The target is an Immunity 22 family protein from Gammaproteobacteria: MSDNKVHLWIGSNFLSEEDYMSYFELDYSTEGDIDDPNYKVRGFCRDLGIKWYDEDFIGIIPREENEVSLDILLEEAAIDEDEIKTVKAKCKSLGIKKANAMVWYADAELNIKPDSAISYNGLKYIGLFEGD

The starting antibody Fv, numbered sequentially along each chain, is: VH: DVQLQESGPSLVKPSQTLSLTCSVTGDSILRGKWSWIRKFPGNRLEYMGYVSRSGGAFYNPSLKSRISITRDTSKNQYYLDLNSVTTEDTATYYCANSFFDYWGQGTLVTVSA VL: DIVLTQSPATLSVTPGNSVSLSCRASQSVRSRLHWYQQKSHESPRLLIKFATTLESGIPSRFSGSGSGTDFTLSINSVETEDFGMYFCQQSGGPLFTFGGGTKLEIK

The predicted pose of the binder on its target:
């Protein structure tokens, strides 16, 4: 049974737009052949321990210029309104009071074992939540 | 509503390049993946590849040396080039959006001497 | 490549009866399995996405089940408009593949 869940990352990143976005790019130099010896596991995939993700399911929210409250940031999240309290509690436990960056991945079956101690381009993994 | 429409020749000679255009209205080809699929006589479907949101292309390994999928964002069109065709490339060619909920009508391309 | 094997190749049914169509994957595709209907001279029509989710506008007599490697499309009380080809397709990896199809025909 499929569900409507999303993985969520929140944090801060102040790199140039080109550098911030390149973290999420897949390696198309082998034309999608992930078994090619020349295929490079890049940025986001590397940190997640996977070779590939479906670009149709990722939401990379435009960053705010400065850190903002979680309330402002979460207005753009693709999560169920009833999850907001849980998300804020998880952020507090991870030491996140304000942030400027958010990413979600709307496929709960992405086979990852995220580590909340790992920095994902300046973001932390918050959890898996009901989508809106 | 999103609409896709294939255009190009219906007859191509062996060893030539098959070139098709998919014209997209109702959505931007900068969003998501834009695919080519073909159906052979006998109802076998083959996924050929896509052009991605970033402009990178993915190709079915069986076609890798012969295929090119490109786009022109100013025209909201994307293209299929299949080189060195043989009669085995005779098929109905479809373009389709990311989630395959919108398909073009299909265009039959016959490869014949 | 992930190979999808559909069975039966042809299924004859009297309208009003229910049927199930099988799709088996050579390796797990989790829930990334989708079902299409294709009638003569038409483009494929998405019926079920992600194994179980009915596409908007598709009659509720269609349903999907399964995960991993074994998947089923069920049609409850087949109608005459349902005859045609049915394909499964997987998106578990970057290369999408289709099953060989099941022809649903009137008995």
């Amino acid at each position: 049974m499929s569900d409507n869940k999303v993985h969520l990352w929140i944090g801060s990143n102040f790199l140039s737009e080109e550098d911030y976005m390149s973290y999420f790019e897949l390696d198309y130099s082998t034309e999608g052949d992930i078994d090619d010896p020349n295929y490079k596991v890049r940025g986001f995939c590397r940190d997640l321990g996977i070779k590939w993700y479906d670009e149709d399911f990722i939401g990379i929210i435009p960053r705010e210029e400065n850190e903002v409250s979680l309330d402002i940031l979460l207005e753009e999240a693709a999560i169920d309104e009833d999850e907001i309290k849980t998300v804020k509690a998880k952020c507090k436990s991870l030491g996140i009071k304000k942030a400027n960056a958010m990413v979600w991945y709307a496929d709960a079956e992405l086979n990852i074992k995220p580590d909340s101690a790992i920095s994902y381009n300046g973001l932390k993994y918050i959890g898996l939540f009901e989508g809106d | 509503d999103v609409q896709l429409q294939e255009s190009g020749p219906s007859l191509v000679k062996p060893s030539q390049t098959l070139s098709l255009t998919c014209s997209v209205t109702g959505d931007s080809i900068l969003r998501g993946k834009w695919s080519w699929i073909r159906k052979f006589p006998g109802n076998r479907l083959e996924y050929m590849g896509y052009v991605s949101r970033s402009g990178g292309a993915f190709y079915n390994p069986s076609l890798k040396s012969r295929i090119s999928i490109t786009r022109d964002t100013s025209k909201n069109q994307y293209y299929l080039d299949l080189n060195s065709v043989t009669t085995e490339d005779t098929a109905t060619y479809y373009c389709a959006n990311s989630f395959f909920d919108y398909w073009g009508q299909g265009t039959l391309v016959t490869v014949s001497a | 490549d992930i190979v999808l094997t559909q069975s039966p190749a042809t299924l004859s049914v009297t309208p009003g009866n229910s049927v199930s169509l099988s799709c088996r994957a050579s390796q797990s595709v989790r829930s990334r399995l989708h079902w299409y209907q294709q009638k003569s001279h038409e483009s494929p029509r998405l019926l079920i996405k992600f194994a179980t989710t009915l596409e908007s506008g598709i009659p509720s007599r269609f349903s999907g089940s399964g995960s991993g490697t074994d998947f089923t499309l069920s049609i409850n009380s087949v109608e005459t408009e349902d005859f045609g080809m049915y394909f499964c397709q997987q998106s578990g990896g970057p290369l999408f593949t289709f099953g060989g199809g099941t022809k649903l025909e009137i008995k």

Every structure and outcome described here is a computational prediction, not a measurement.

## Mutant 1: heavy-chain G56 and F99

The changes are heavy-chain G56S + F99N. G56, in CDR-H2, only grazes target Y28, while F99, in CDR-H3, rests against target D56 and F57.

The calculation strongly disfavors this mutant, and the starting design remains the parent sequence. No reliable binding mode emerges. A small polar asparagine may be a poor neighbor for the F57 ring, but the serine could also contribute.

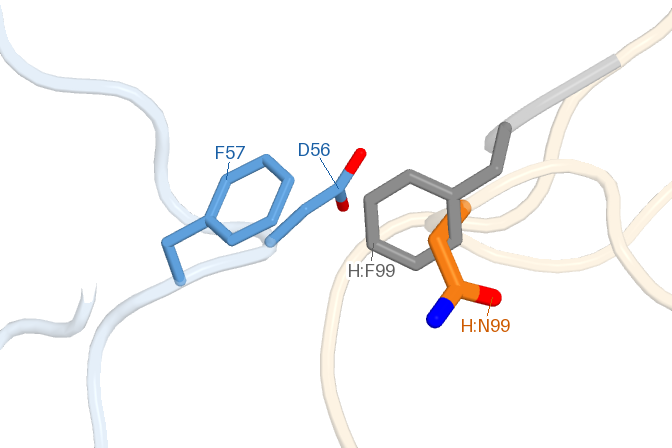
Heavy-chain F99N near target D56 and F57, with the old side chain gray, the new one orange and target residues blue. The close-ups each come from a single predicted structure, whose polar contacts are dashed; the description keeps to bonds found in a majority of the models.

## Mutant 2: heavy-chain F99 and light-chain F50

Heavy-chain F99A + light-chain F50V shrinks two aromatic residues that both touch target F57, with F99 also meeting D56.

The pair comes out behind in the prediction and is dropped. A99 makes no lasting contact, and V50 only brushes target E109. Light-chain R30 and S31 lose hydrogen bonds to E109, and light-chain R32 loses its salt bridge to target D54. Removing the nonpolar cover from F57 probably loosens the neighboring polar contacts too.

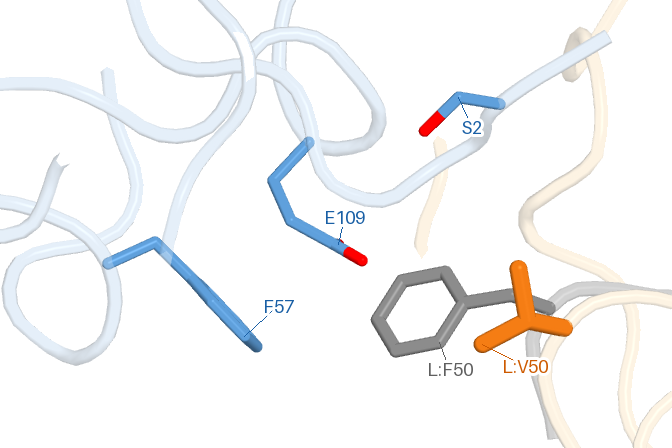
Light-chain F50V with target S2, F57 and E109.

## Mutant 3: heavy-chain Y50 and S98

In heavy-chain Y50N + S98N, both replaced residues are hydrogen-bond partners. Y50 bonds to target Y28 and lies against it, and S98 bonds to target D56.

This mutant falls far behind the parent sequence, and the complex cannot be modelled with confidence. Asparagine can form hydrogen bonds, but it may be too short to replace tyrosine or too bulky to replace serine.

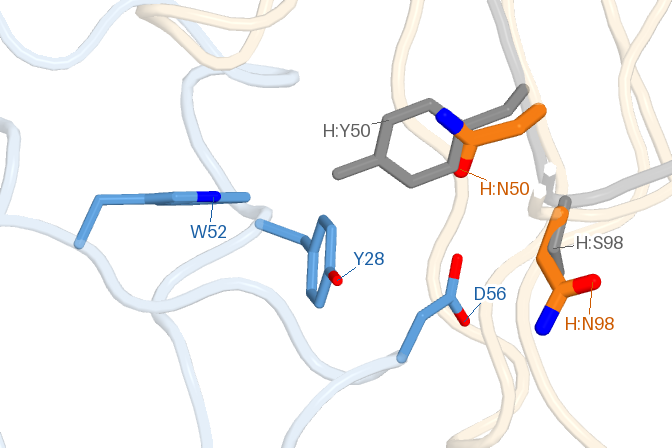
Heavy-chain Y50N + S98N with target Y28, W52 and D56.

## Mutant 4: heavy-chain S98 and light-chain S31

Heavy-chain S98R + light-chain S31H enlarges two serines. S98 hydrogen-bonds to target D56, while S31, in CDR-L1, bonds to target E109 through both backbone and side chain.

The calculation disfavors the pair, which is discarded, and the orientation on the target is uncertain. Arginine complements aspartate in charge, but a close-range serine bond may leave no room for a longer side chain.

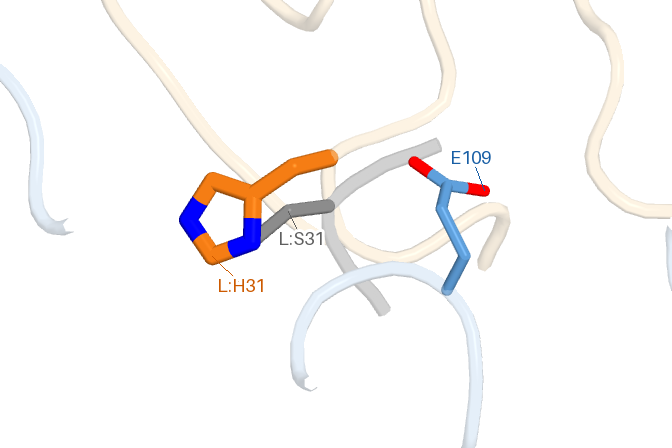
Light-chain S31H beside target E109.

## Mutant 5: heavy-chain S52 and light-chain R30

Next comes heavy-chain S52T + light-chain R30G. S52 sits against target Y28, and R30 lies along target E109 and hydrogen-bonds to its backbone.

The prediction puts this mutant well behind, with no dependable placement, so the parent sequence stands. Glycine removes a positive charge facing an acidic target and makes the loop more flexible. Either effect could matter, though the threonine cannot be excluded.

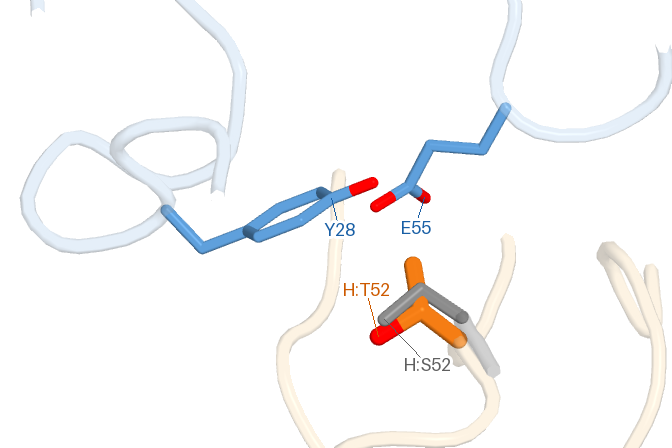
Heavy-chain S52T, laid onto the parent sequence's pose, with target Y28 and E55.

## Mutant 6: heavy-chain G56 and light-chain S31

Heavy-chain G56L + light-chain S31K adds bulk at the glycine skimming target Y28 and at the serine bonded to target E109.

The mutant is heavily disfavored and is not kept. It yields no trustworthy complex, even though lysine could in principle pair with E109. Crowding at either position is a plausible cause.

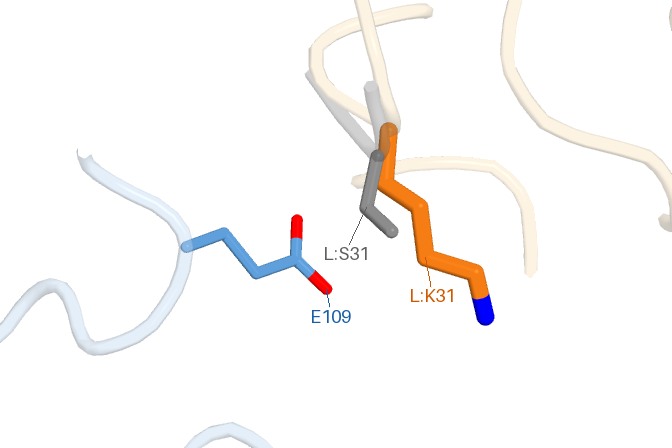
Light-chain S31K beside target E109.

## Mutant 7: heavy-chain S52 and F58

Heavy-chain S52T + F58W alters two CDR-H2 residues, which touch target Y28 and G32 respectively.

The mutant comes out level with the parent sequence, which is retained. T52 hydrogen-bonds to target Y28 and E55, and W58 spreads across Y28, E31, G32 and W52. However, heavy-chain Y50 loses its hold on Y28, and heavy-chain R53 its bond to the E55 backbone, so gains and losses appear to cancel. Threonine is tolerated here, which casts more suspicion on light-chain R30G in mutant 5.

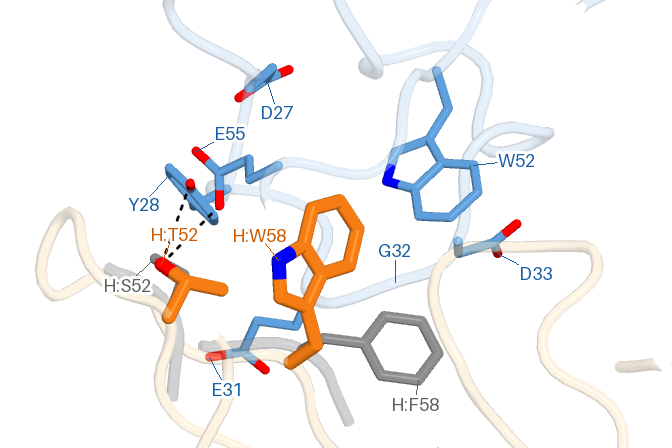
Heavy-chain F58W + S52T with target residues including Y28, E31, G32, W52 and E55.

## Mutant 8: heavy-chain G56 and light-chain F50

Heavy-chain G56A + light-chain F50Y adds a methyl group near target Y28 and a hydroxyl to the ring touching target F57.

The calculation places this mutant behind, and neither change is kept. A56 now rests against Y28, while Y50 keeps F57 and hydrogen-bonds to target E109. Light-chain R32 also reaches E109, but light-chain S31 loses its bonds there. The hydroxyl may displace an existing partner of E109 instead of simply adding one.

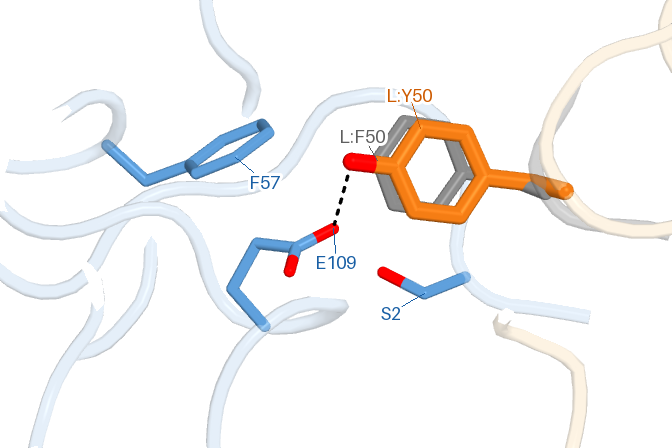
Light-chain F50Y with target S2, F57 and E109.

## Mutant 9: heavy-chain F58 and Y59

Heavy-chain F58M + Y59K replaces adjacent aromatics in CDR-H2. F58 touches target G32, and Y59 lies against target E31, with a hydrogen bond between their backbones.

The pair is favored by the calculation and becomes the parent sequence. M58 retains G32, and K59 preserves the E31 contacts while adding a salt bridge. Heavy-chain R53 loses its bond to target E55, and heavy-chain K64 its salt bridge to target D33. Positive charge probably suits this acidic loop, although the flexible methionine may matter as much.

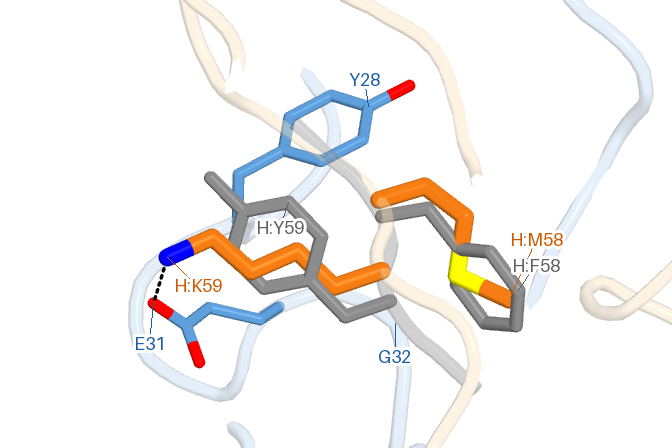
Heavy-chain F58M + Y59K with target Y28, E31 and G32.

## Mutant 10: heavy-chain Y50 and light-chain S31

Heavy-chain Y50E + light-chain S31L replaces residues that hydrogen-bond to target Y28 and E109 respectively.

This mutant trails by a wide margin and is set aside, with no convincing binding mode. Glutamate removes a ring and brings negative charge toward an acidic surface, while leucine lacks the serine hydroxyl. Both are plausible liabilities.

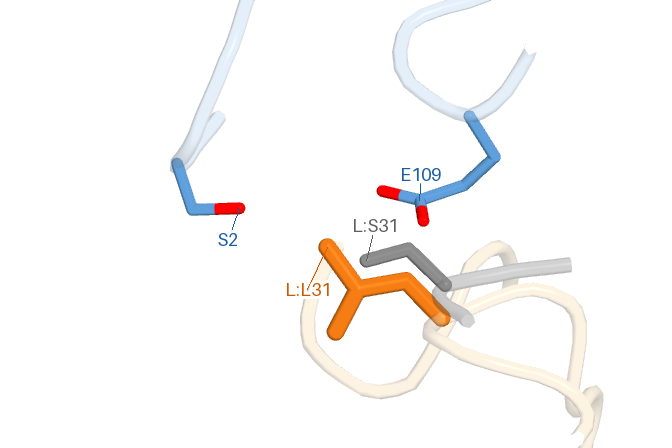
Light-chain S31L with target S2 and E109.

## Mutant 11: heavy-chain K33 and light-chain K49

The changes are heavy-chain K33R + light-chain K49Y. K33, in CDR-H1, forms salt bridges with target D54 and D56 and a backbone hydrogen bond to D56. The framework residue K49 has no persistent target contact.

The mutant comes out behind, leaving the parent sequence unchanged. R33 keeps the salt bridges but not the hydrogen bond, and Y49 stays clear of the target. Light-chain R30 loses its bond to target E109, and light-chain R32 its salt bridge to target D107. Arginine may fit the aspartates less neatly, or losing the charge of K49 may be costly.

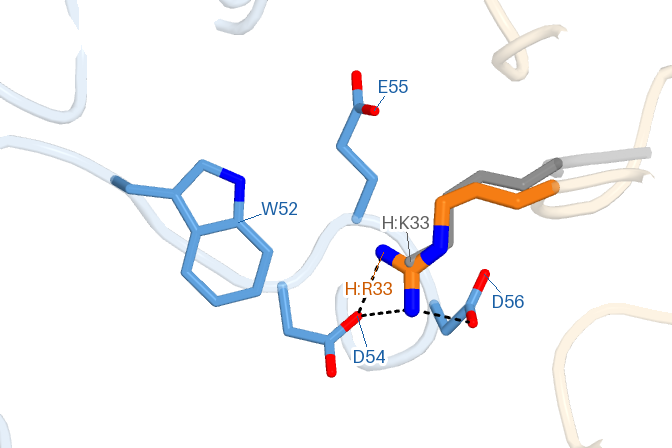
Heavy-chain K33R with target W52, D54, E55 and D56.

## Mutant 12: heavy-chain R53 and F99

Heavy-chain R53L + F99L introduces two leucines. R53 now only skims target Y53, E55, I58 and I60, while F99 rests against target D56 and F57.

The prediction puts this mutant ahead, and both changes enter the parent sequence. L53 settles against E55, and L99 maintains the D56 and F57 contacts. Heavy-chain S52 gains a hydrogen bond to E55 and M58 extends to target Y28 and E31, although K59 lets go of E31. Leucine may suit the partly nonpolar surroundings of position 53. At position 99 it seems to supply the nonpolar bulk that alanine and asparagine lack.

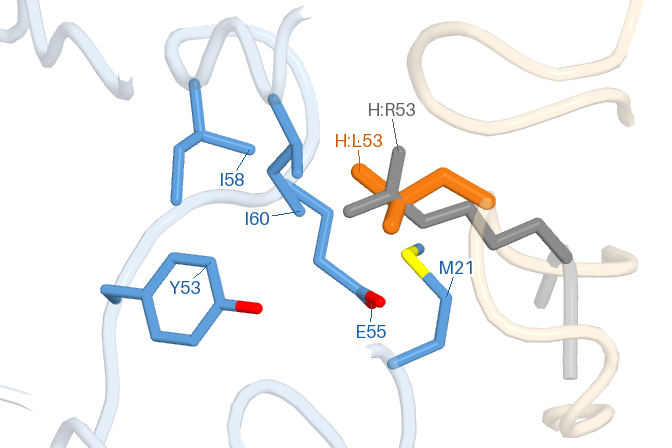
Heavy-chain R53L with target M21, Y53, E55, I58 and I60.

## Mutant 13: heavy-chain S54 and light-chain R30

In heavy-chain S54P + light-chain R30N, the serine touches target E25, and the arginine is by now only marginally in contact with target E109.

The calculation strongly disfavors the mutant, and it is dropped. P54 touches target M21 as well as E25, and N30 remains peripheral. Heavy-chain S52 loses contact with target Y28, and L53 with E55. Proline may distort CDR-H2, though this mutant, like mutant 5, also gives up the charge of R30.

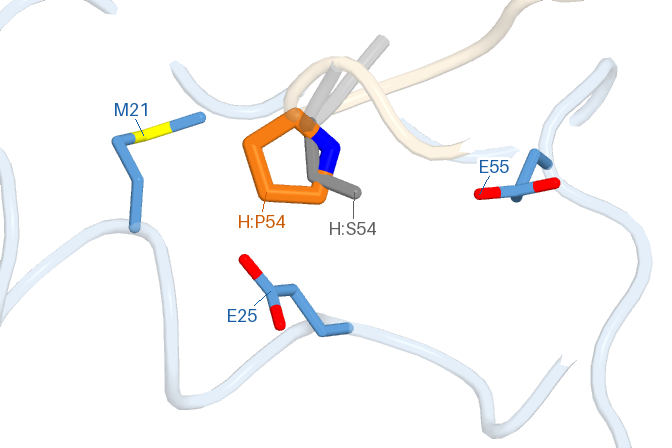
Heavy-chain S54P with target M21, E25 and E55.

## Mutant 14: heavy-chain L53 and M58

Heavy-chain L53K + M58F restores a positive charge at 53 and the original ring at 58. L53 lies against target E55, and M58 spans target Y28, E31 and G32.

This mutant comes out far behind and is not adopted. K53 hydrogen-bonds to the E55 backbone and heavy-chain K59 regains E31, but F58 touches only G32. Heavy-chain S52 loses its bond to E55, and light-chain R32 its salt bridge to target E109. Broad coverage by methionine may be worth more than the recovered polar contacts, though the two changes are not separated.

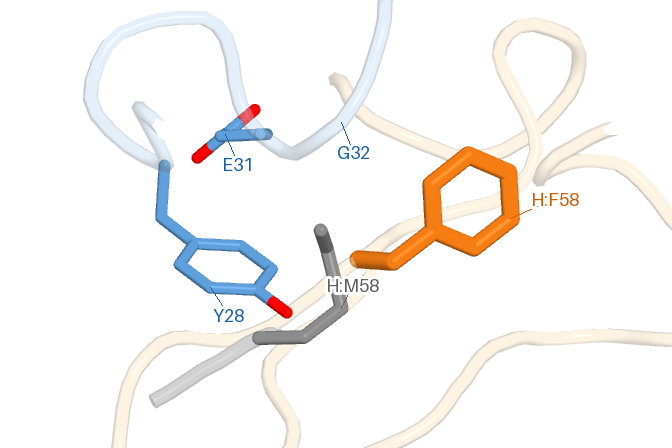
Heavy-chain M58F with target Y28, E31 and G32.

## Mutant 15: heavy-chain A57 and light-chain F96

The changes are heavy-chain A57V + light-chain F96D. A57 just reaches target Y28, and F96, in CDR-L3, has no stable target contact.

The calculation favors this mutant, and both changes are kept. V57 still only grazes Y28, and D96 does not engage the target. Heavy-chain S52 slips off Y28, and light-chain P94 off target W52. The contacts do not explain the gain.

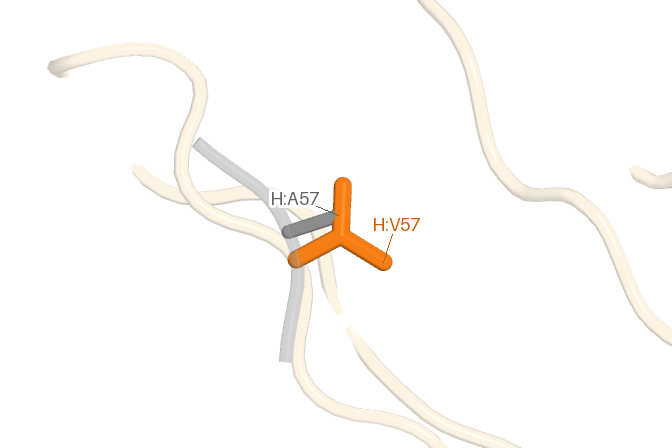
Heavy-chain A57V, with no target residue close enough to be drawn.

## What the predictions favor

The best design carries heavy-chain R53L + A57V + F58M + Y59K + F99L and light-chain F96D. It comes out far ahead of the start, with a confidently predicted interface: VH: DVQLQESGPSLVKPSQTLSLTCSVTGDSILRGKWSWIRKFPGNRLEYMGYVSLSGGVMKNPSLKSRISITRDTSKNQYYLDLNSVTTEDTATYYCANSLFDYWGQGTLVTVSA VL: DIVLTQSPATLSVTPGNSVSLSCRASQSVRSRLHWYQQKSHESPRLLIKFATTLESGIPSRFSGSGSGTDFTLSINSVETEDFGMYFCQQSGGPLDTFGGGTKLEIK

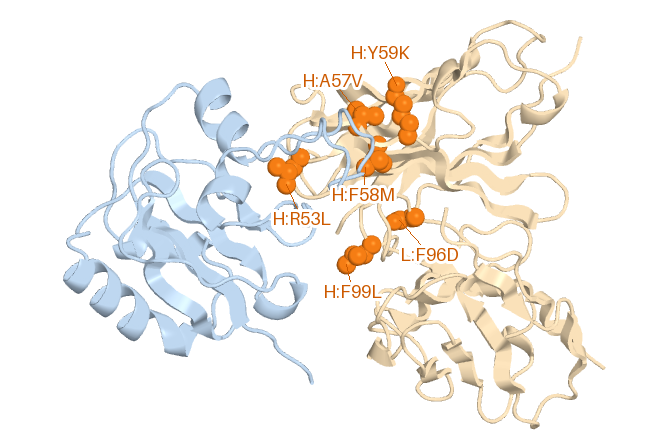
The final complex, with the target pale blue, the binder pale orange and side chains that differ from the start as orange spheres.

The target presents mostly acidic loops interspersed with aromatic residues. The predictions favor positive charge at specific places: heavy-chain K33 against target D54 and D56, light-chain R32 against D54 and E109, and heavy-chain K64 against E31. Small hydroxyl side chains complete the polar network, with heavy-chain S98 bonding to target D56, and S52 and S54 to E55.

Target Y28 is best met by the ring and hydroxyl of heavy-chain Y50, and target F57 by light-chain F50. A flexible nonpolar residue at heavy-chain 58 covers target Y28, E31, G32 and W52, and leucine at heavy-chain 53 lies against E55. Heavy-chain 99 appears to need a sizeable nonpolar side chain, although L99 is not among the final design's main contacts.

The predictions argue against enlarging heavy-chain G56, heavy-chain S98 or light-chain S31, shrinking heavy-chain Y50, removing light-chain R30, or placing proline at heavy-chain 54. They also give no support to adding positive charge wherever an acid is near. Because every mutant carries two changes, each preference at a single position remains an inference.